# Fitting a nanobody to the nuclease YajD

An arginine stands on a loop just beyond a short helix rich in alanine and valine, putting a positive charge beside a greasy patch. This site belongs to our target, the putative HNH nuclease YajD from Hymenobacter, and the binder is a 119-residue nanobody.

Target sequence (possibly one domain of the protein): MPSLPKPVRRPWQPTPQKREYQQHAARSPEYGTARWQKARVAQLARQPCCAACTAVGRTTPATVADHIQPVRLGGDFWDPANHQSLCRPCHQRKSASERAQ

Starting nanobody: QVQLVESGGGLVQAGGSLRLSCAASGITISDGIVGWYRQAPGKERELVAGIYVGDDRIYYADSVKGRFTISRDNAKNTVYLQMNSLKPEDTAVYYCAAYRVTNLTKKYWGQGTQVTVSS

A model of the two together, with the target as the first chain:
């Protein structure tokens, strides 16, 4: 079957605008997928308490599925072994430490 | 390479006090979670006190609450356990352990210090 020609993009045509973000840093596009939403739900069900609070001896509900090794630092996005559950304060502290890396 | 070195153990009579120190190297404790564990003969290691150093969230096991105080000195990269009103059942090897907040899958242990509380 013959291929259809690609549309010509005119140079003045505006780049598609991203939606207004309520976050401070760019993130991997995988975070917006249904696959990630399923993985997040599974991680929080598997480990419902914050890993950092547990390490200190406290029990705190987790609300964030976090990459142990950040993806931008070479962590595997999809491997469940690279996921953990954190509460928001502990996620914020981990993120701050990672920005120095 | 991370090293945790405990000191300050010894023999003390019931009702007495000891102060344990955990001097860390290769890890900055202000980026860490540090805990004191103890293990009596024939028993599993148990967490008795913990500190999230960066925000001073603290945990004590019920068996030591009101008698033990965990604290830290970031300048010396050291965490302390002040143990007051000691009882014979506090007899154990005391271990310091730490995590980096950036990697909770790696737990570092000291070699331990013996605490013996006589009647």
């Amino acid at each position: 079957m013959p291929s259809l020609p690609k549309p010509v993009r005119r140079p003045w045509q505006p780049t598609p605008q991203k939606r207004e973000y309520q976050q401070h840093a760019a993130r991997s596009p995988e975070y917006g997928t249904a696959r990630w939403q399923k993985a997040r739900v599974a991680q929080l069900a598997r480990q419902p308490c914050c890993a950092a609070c547990t390490a200190v001896g406290r029990t705190t509900p987790a609300t964030v599925a976090d990459h142990i090794q950040p993806v931008r630092l070479g962590g595997d996005f999809w491997d469940p072994a690279n996921h953990q559950s954190l509460c928001r304060p502990c996620h914020q502290r981990k993120s701050a430490s990672e920005r120095a890396q | 390479q991370v090293q945790l070195v405990e000191s300050g153990g010894g023999l003390v009579q019931a009702g007495g006090s000891l102060r344990l120190s955990c001097a860390a190297s290769g890890i900055t404790i202000s980026d860490g979670i540090v805990g004191w564990y103890r293990q009596a003969p024939g028993k599993e290691r148990e967490l008795v006190a913990g500190i999230y150093v960066g925000d001073d969230r603290i945990y004590y096991a019920d068996s030591v609450k009101g008698r033990f105080t965990i604290s830290r000195d970031n300048a010396k990269n050291t965490v302390y356990l002040q143990m007051n009103s000691l009882k014979p059942e506090d007899t154990a090897v005391y271990y310091c352990a730490a995590y980096r907040v950036t990697n909770l899958t790696k737990k570092y242990w000291g070699q331990g210090t013996q605490v013996t509380v006589s009647s």

Every structure and outcome here comes from computation, and none has been checked by experiment. Numbering runs sequentially along each chain, without an antibody scheme.

At the start, the nanobody's CDR2 reaches the target's G57–R58 loop and the helix spanning P89–E98. CDR1 and CDR3 cover the helix spanning A51–V56, and CDR3 also touches target I68 and S97. Each round makes replacements in the nanobody and compares the result with the parent, the best design so far.

## Round 1: Y59->S

Q: What does Y59->S do in CDR2?

A: It comes out ahead in the prediction and becomes the parent. The tyrosine rests against target G57. Serine keeps that contact and adds a hydrogen bond to the backbone of target V56, probably because its short side chain holds a hydroxyl at a suitable distance.

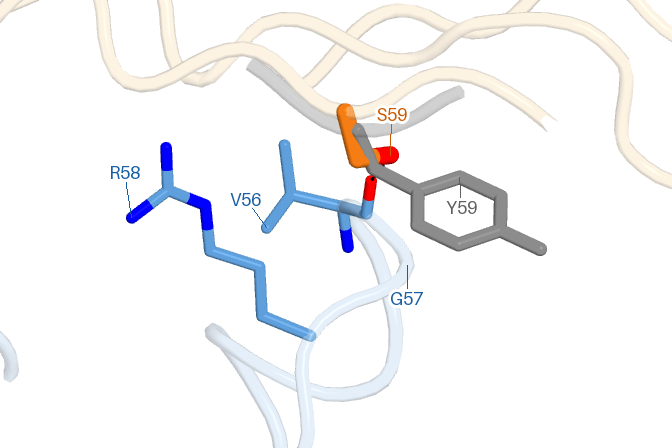
Y59->S beside target V56, G57 and R58, with the old side chain gray, the new one orange and target residues blue. The close-ups each come from a single predicted structure, whose polar contacts are dashed; the text counts only contacts that most of the models share.

## Round 2: I58->T/V101->I

Q: How does I58->T in CDR2 fare with V101->I in CDR3?

A: The pair ranks lower and is dropped. Threonine preserves the backbone hydrogen bond to target R58. Where valine grazes target K94 and S97, isoleucine leans on R93 and K94. Nanobody Y52 shifts from target R93 toward C53 and V56, but neither replacement can be singled out.

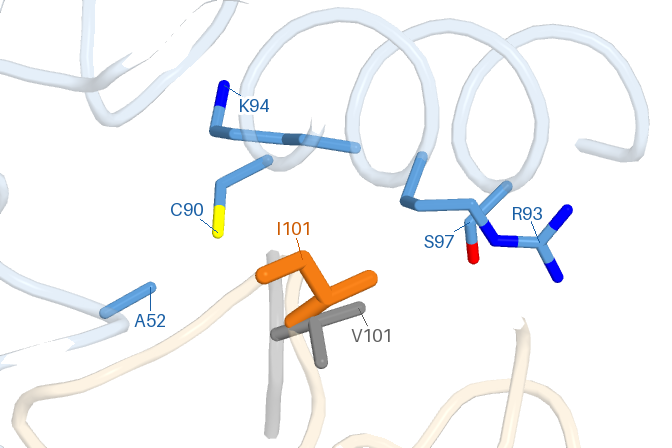
V101->I near target C90, R93, K94 and S97.

## Round 3: Y52->T/I58->T

Q: What comes of Y52->T/I58->T, both in CDR2?

A: This is a better predicted binder, and the new parent. Y52 lies against target C90 and R93, whereas the smaller threonine meets C53. T58 keeps the backbone bond to target R58. Nanobody V53 now reaches target P89 and C90, and framework L47 reaches V56. Removing the ring may let CDR2 settle closer, though the credit belongs to the pair.

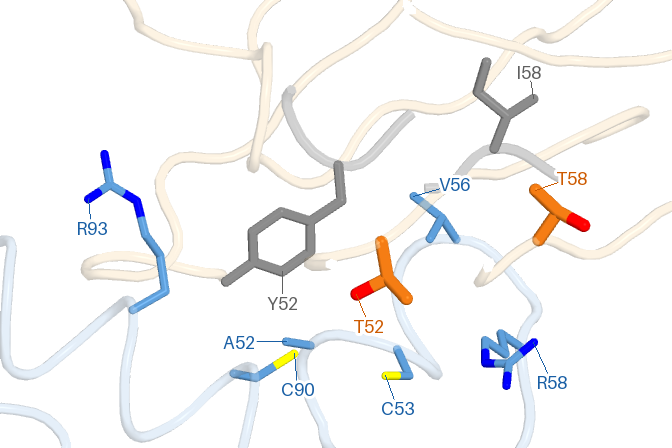
Y52->T/I58->T with target C53, V56, R58, C90 and R93.

## Round 4: K107->R

Q: Does K107->R in CDR3 matter?

A: The prediction is essentially unchanged, so the parent stays. Both side chains are positive, and neither holds a lasting contact with the target.

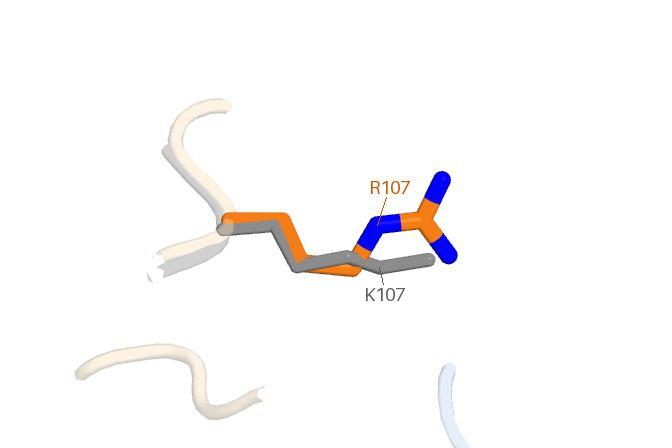
K107->R, with no target residue near enough to draw.

## Round 5: R57->T/L104->F

Q: What about R57->T in CDR2 with L104->F in CDR3?

A: The design ranks far lower and is discarded. Threonine removes a positive charge from beside target R58 and keeps touching it. Phenylalanine retains leucine's contacts with target A51 and A52, adding L86 and a backbone hydrogen bond to Q84. However, nanobody T52 leaves target C53, and V53 leaves P89 and C90, so the CDR3 gains may come at CDR2's expense.

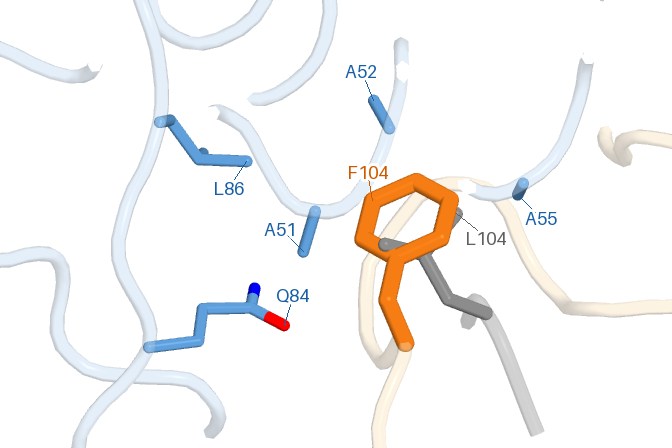
L104->F among target A51, A52, A55, Q84 and L86.

## Round 6: V34->I/Y99->Q

Q: How does V34->I in CDR1 combine with Y99->Q in CDR3?

A: The predicted effect is neutral, and neither is kept. Position 34 only brushes target V56 either way. Glutamine gives up most of tyrosine's contact with target A55, suggesting that the ring is dispensable.

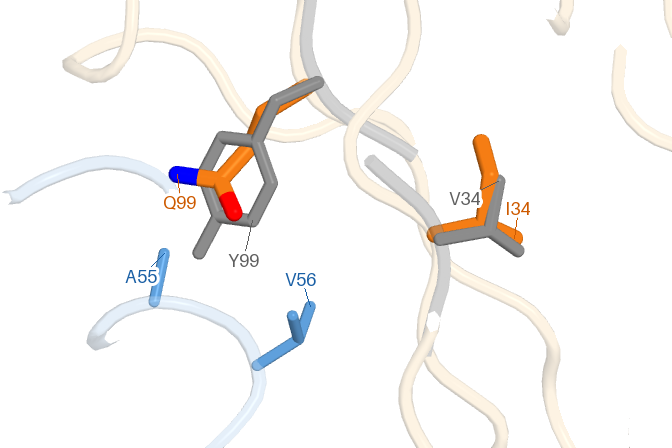
V34->I/Y99->Q beside target A55 and V56.

## Round 7: I51->V/D56->Q

Q: What follows from I51->V/D56->Q in CDR2?

A: The design ranks about level with the parent, which stays. Before and after, position 51 only skims target V56, and position 56 skims R58. The aspartate's charge apparently contributes little from there.

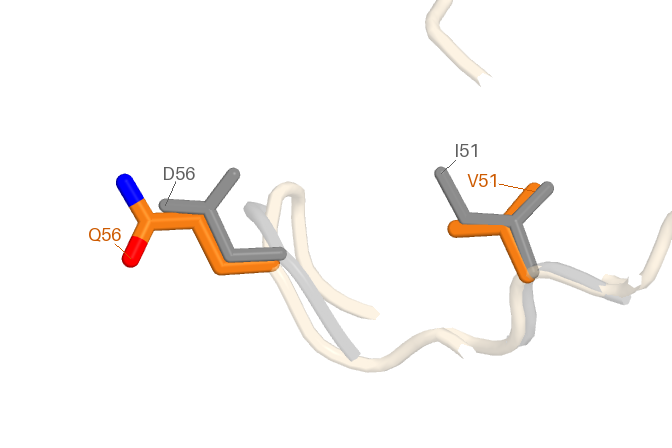
I51->V/D56->Q, with no target residue within drawing range.

## Round 8: Y99->E/T102->Y

Q: How does CDR3 respond to Y99->E/T102->Y?

A: The variant falls far behind in the prediction and is dropped. In the parent, Y99 touches target A55 and T102 touches K94. With an acid and a bulky ring in their places, the model cannot position the nanobody reliably, so contacts cannot explain the loss.

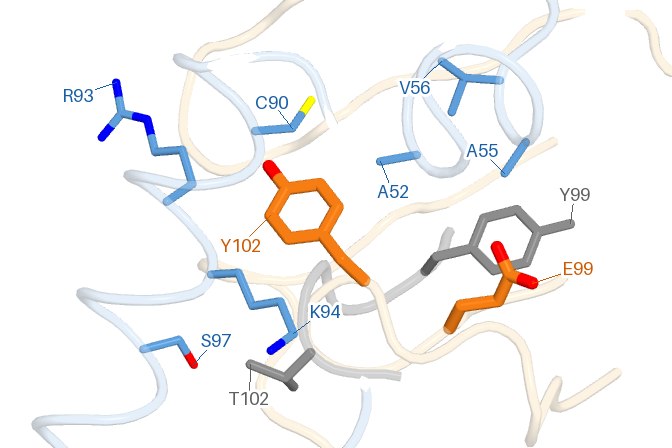
Y99->E/T102->Y with target A55, V56, R93, K94 and S97.

## Round 9: D31->S/L104->V

Q: What happens with D31->S in CDR1 and L104->V in CDR3?

A: The result is a much poorer predicted binder and is set aside. Serine loses aspartate's faint contact with target R93, while valine still meets A51 and A52. New hydrogen bonds form to target A55 and R58, but nanobody T52 and V53 leave C53, P89 and C90. Either shortened side chain could be behind this rearrangement.

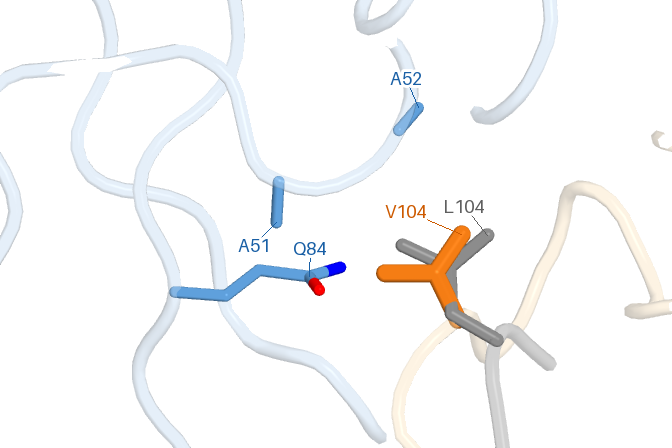
L104->V beside target A51, A52 and Q84.

## Round 10: T28->K/G35->L

Q: What does T28->K/G35->L do in CDR1?

A: The ranking hardly moves, and the parent remains. Position 28 stays clear of the target. Leucine presses against target V56, which glycine only grazes, but nanobody I33 and L47 lose their hold on it. This looks like an even trade.

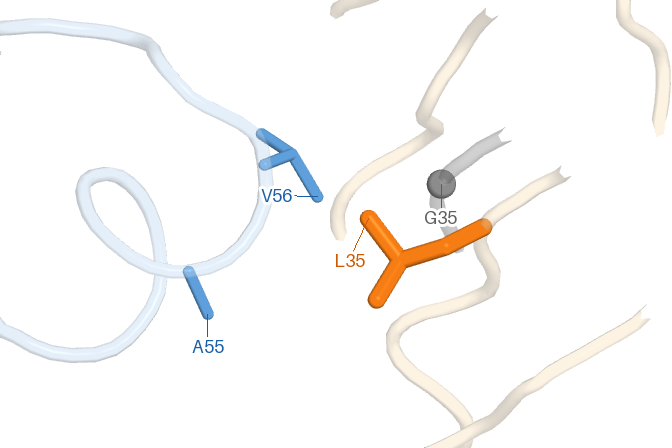
G35->L next to target A55 and V56.

## Round 11: V53->W

Q: What is the effect of V53->W in CDR2?

A: It is expected to be a much weaker binder and is not kept. Both side chains contact target P89, C90 and R93, but nanobody V101 loses C90. The large indole probably crowds a spot that valine already fills.

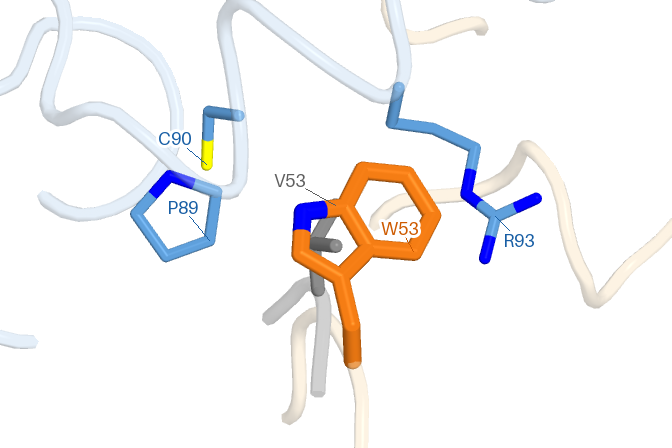
V53->W against target P89, C90 and R93.

## Round 12: V34->R/V101->I

Q: How does V34->R in CDR1 fare with V101->I in CDR3?

A: The predicted effect is negative, so the parent stands. Arginine, like valine, scarcely reaches target V56. I101 keeps target R93 and K94 but loses C90. Nanobody V53 also leaves target P89 and C90, and S59 loses a hydrogen bond to the G57 backbone. The cause could be either replacement.

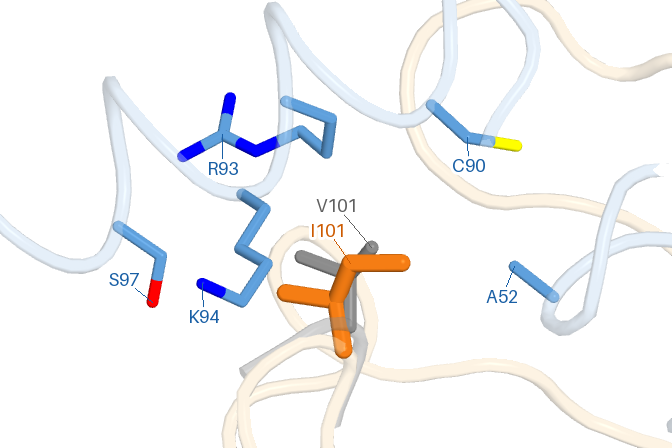
V101->I with target C90, R93, K94 and S97.

## Round 13: T52->Y/R57->D

Q: Where does T52->Y/R57->D in CDR2 rank?

A: It ranks far lower and is discarded. The restored tyrosine spreads beyond target C53 to A52, V56, C90 and R93. Aspartate turns a like-charge encounter with target R58 into salt bridges with R58 and R93. Yet nanobody V53 loses target P89 and C90, and I33 loses V56. The new contacts may not repay that displaced packing.

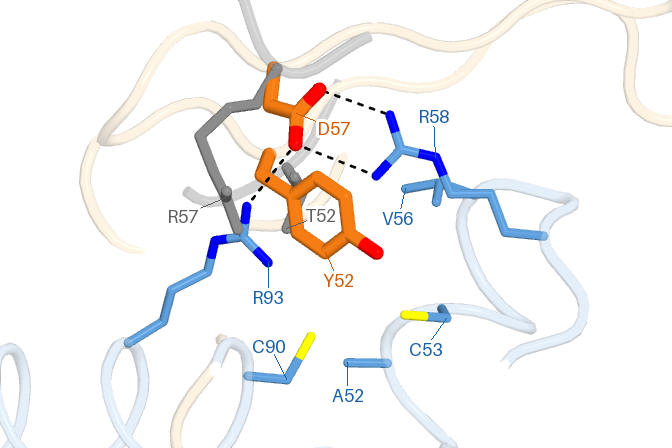
T52->Y/R57->D near target C53, V56, R58, C90 and R93, with the old binder laid onto the new pose.

## Round 14: R57->A/Y99->R

Q: What about R57->A in CDR2 with Y99->R in CDR3?

A: The pair ranks higher and becomes the parent. Alanine still touches target R58 without placing a positive charge beside it, and R99 takes over tyrosine's contact with A55. Nanobody D55 meets target P89 as V53 leaves it. Relief of repulsion is plausible, but it is not isolated here, and rounds 5 and 13 removed the same charge alongside other replacements and fell behind.

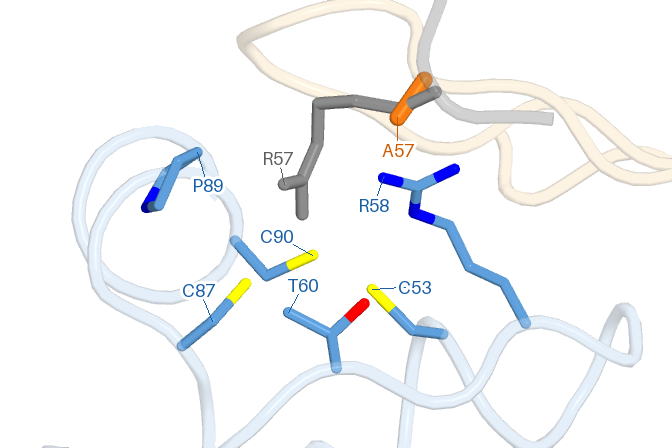
R57->A near target C53, R58, P89 and C90.

## Round 15: L104->F

Q: What does L104->F do alone in CDR3?

A: Its predicted effect is strongly negative, and leucine stays. The ring reaches past target A51 and A52 to Q84 and L86, while nanobody V101 loses C90. Extra bulk may shift CDR3, which could also account for round 5.

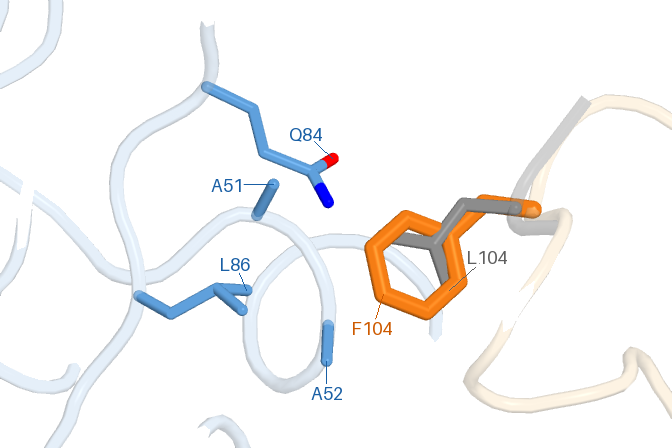
L104->F with target A51, A52, Q84 and L86.

## Round 16: I51->Y/G54->P

Q: How does CDR2 take I51->Y/G54->P?

A: The design comes out far behind in the prediction and is dropped. Position 51 remains marginal to target V56. Proline meets target P89, which glycine only brushes, and nanobody V101 loses C90. Proline may restrict the loop's backbone, or tyrosine may disturb its support.

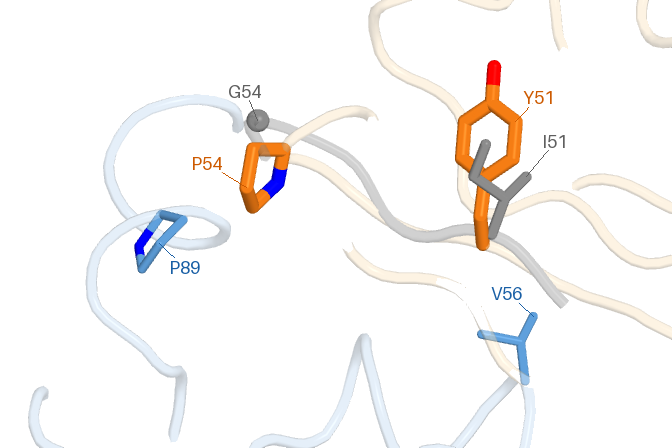
I51->Y/G54->P near target V56 and P89.

## Round 17: D31->Q/S59->V

Q: What comes of D31->Q in CDR1 with S59->V in CDR2?

A: This is a far poorer predicted binder, so the parent stays. In that parent, D31 forms a salt bridge with target R93. Glutamine loses it, though it keeps the hydrogen bond to S97. Valine touches target G57 but lacks serine's hydroxyl for bonding to the V56 backbone. Either polar loss could matter.

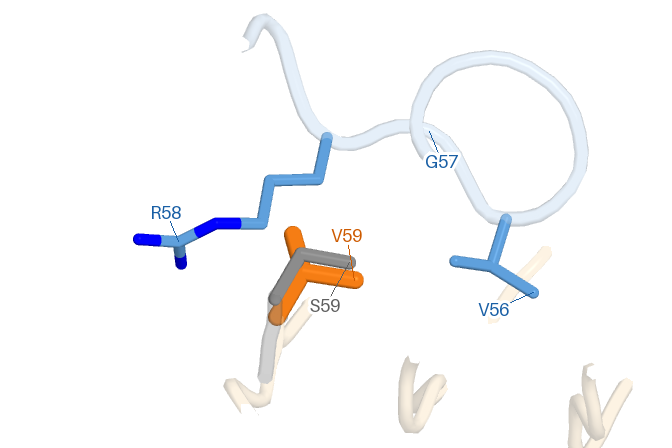
S59->V beside target V56, G57 and R58.

## Round 18: S30->D/D31->W

Q: How does S30->D/D31->W fare in CDR1?

A: It is expected to bind much more weakly and is not kept. Position 30 goes from grazing target R93 to forming a salt bridge with it. Tryptophan lies against target R93 and S97 without D31's salt bridge or hydrogen bond. Moving the acid next door apparently does not compensate.

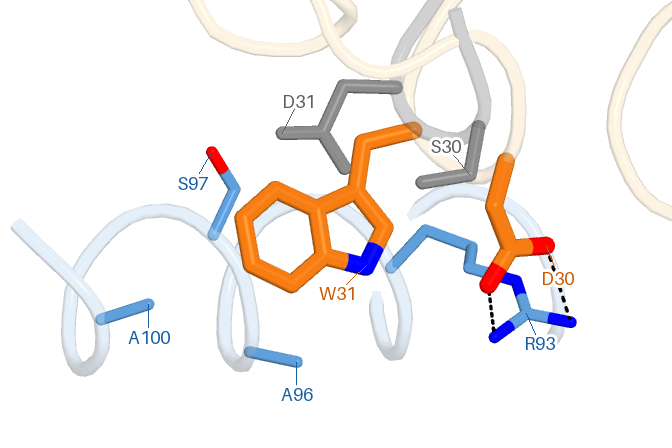
S30->D/D31->W beside target R93, A96, S97 and A100.

## Round 19: V101->I

Q: What does V101->I do alone in CDR3?

A: It ranks about the same, and valine is retained. Both side chains contact target C90, R93 and K94, so this parent seems to have room for the extra carbon. The losses in rounds 2 and 12 may reflect the accompanying replacements or the different parents.

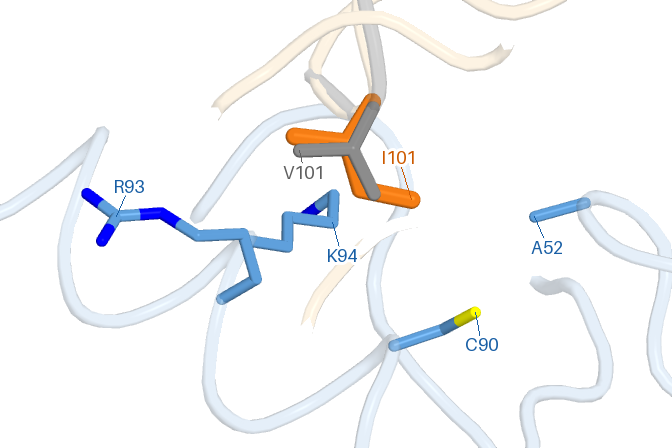
V101->I among target A52, C90, R93 and K94.

## What this target wants

The best design is the one from round 14. It carries Y52->T/R57->A/I58->T/Y59->S/Y99->R and ranks far above the start, with a confidently predicted interface.

Final nanobody: QVQLVESGGGLVQAGGSLRLSCAASGITISDGIVGWYRQAPGKERELVAGITVGDDATSYADSVKGRFTISRDNAKNTVYLQMNSLKPEDTAVYYCAARRVTNLTKKYWGQGTQVTVSS

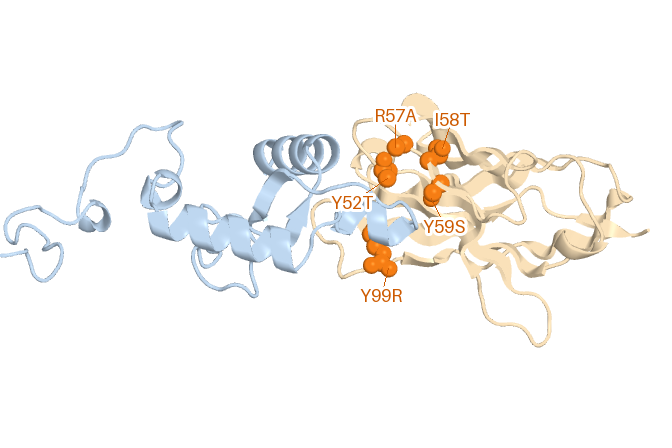
The final complex, with the target pale blue, the nanobody pale orange and side chains that differ from the start as orange spheres.

The predictions favor modest, mostly nonpolar side chains against the helices. Nanobody I33, L47 and L104 cover target A51, A52 and V56, with T52 against C53 and R99 against A55. Nanobody V53 and V101 share target C90 and R93, and isoleucine also serves at 101.

Along the target's loop, they favor a small, uncharged A57 beside R58, a backbone hydrogen bond from position 58, and serine at 59 bonding to the V56 backbone. Nanobody D31 pairs with target R93 and S97. Every variant replacing it ranks far lower, though always with a second replacement.

The clearest things to avoid are tryptophan at nanobody position 53 and phenylalanine at 104, each costly on its own in the predictions. Added contacts or salt bridges also deserve caution when they come with lost packing around target C90.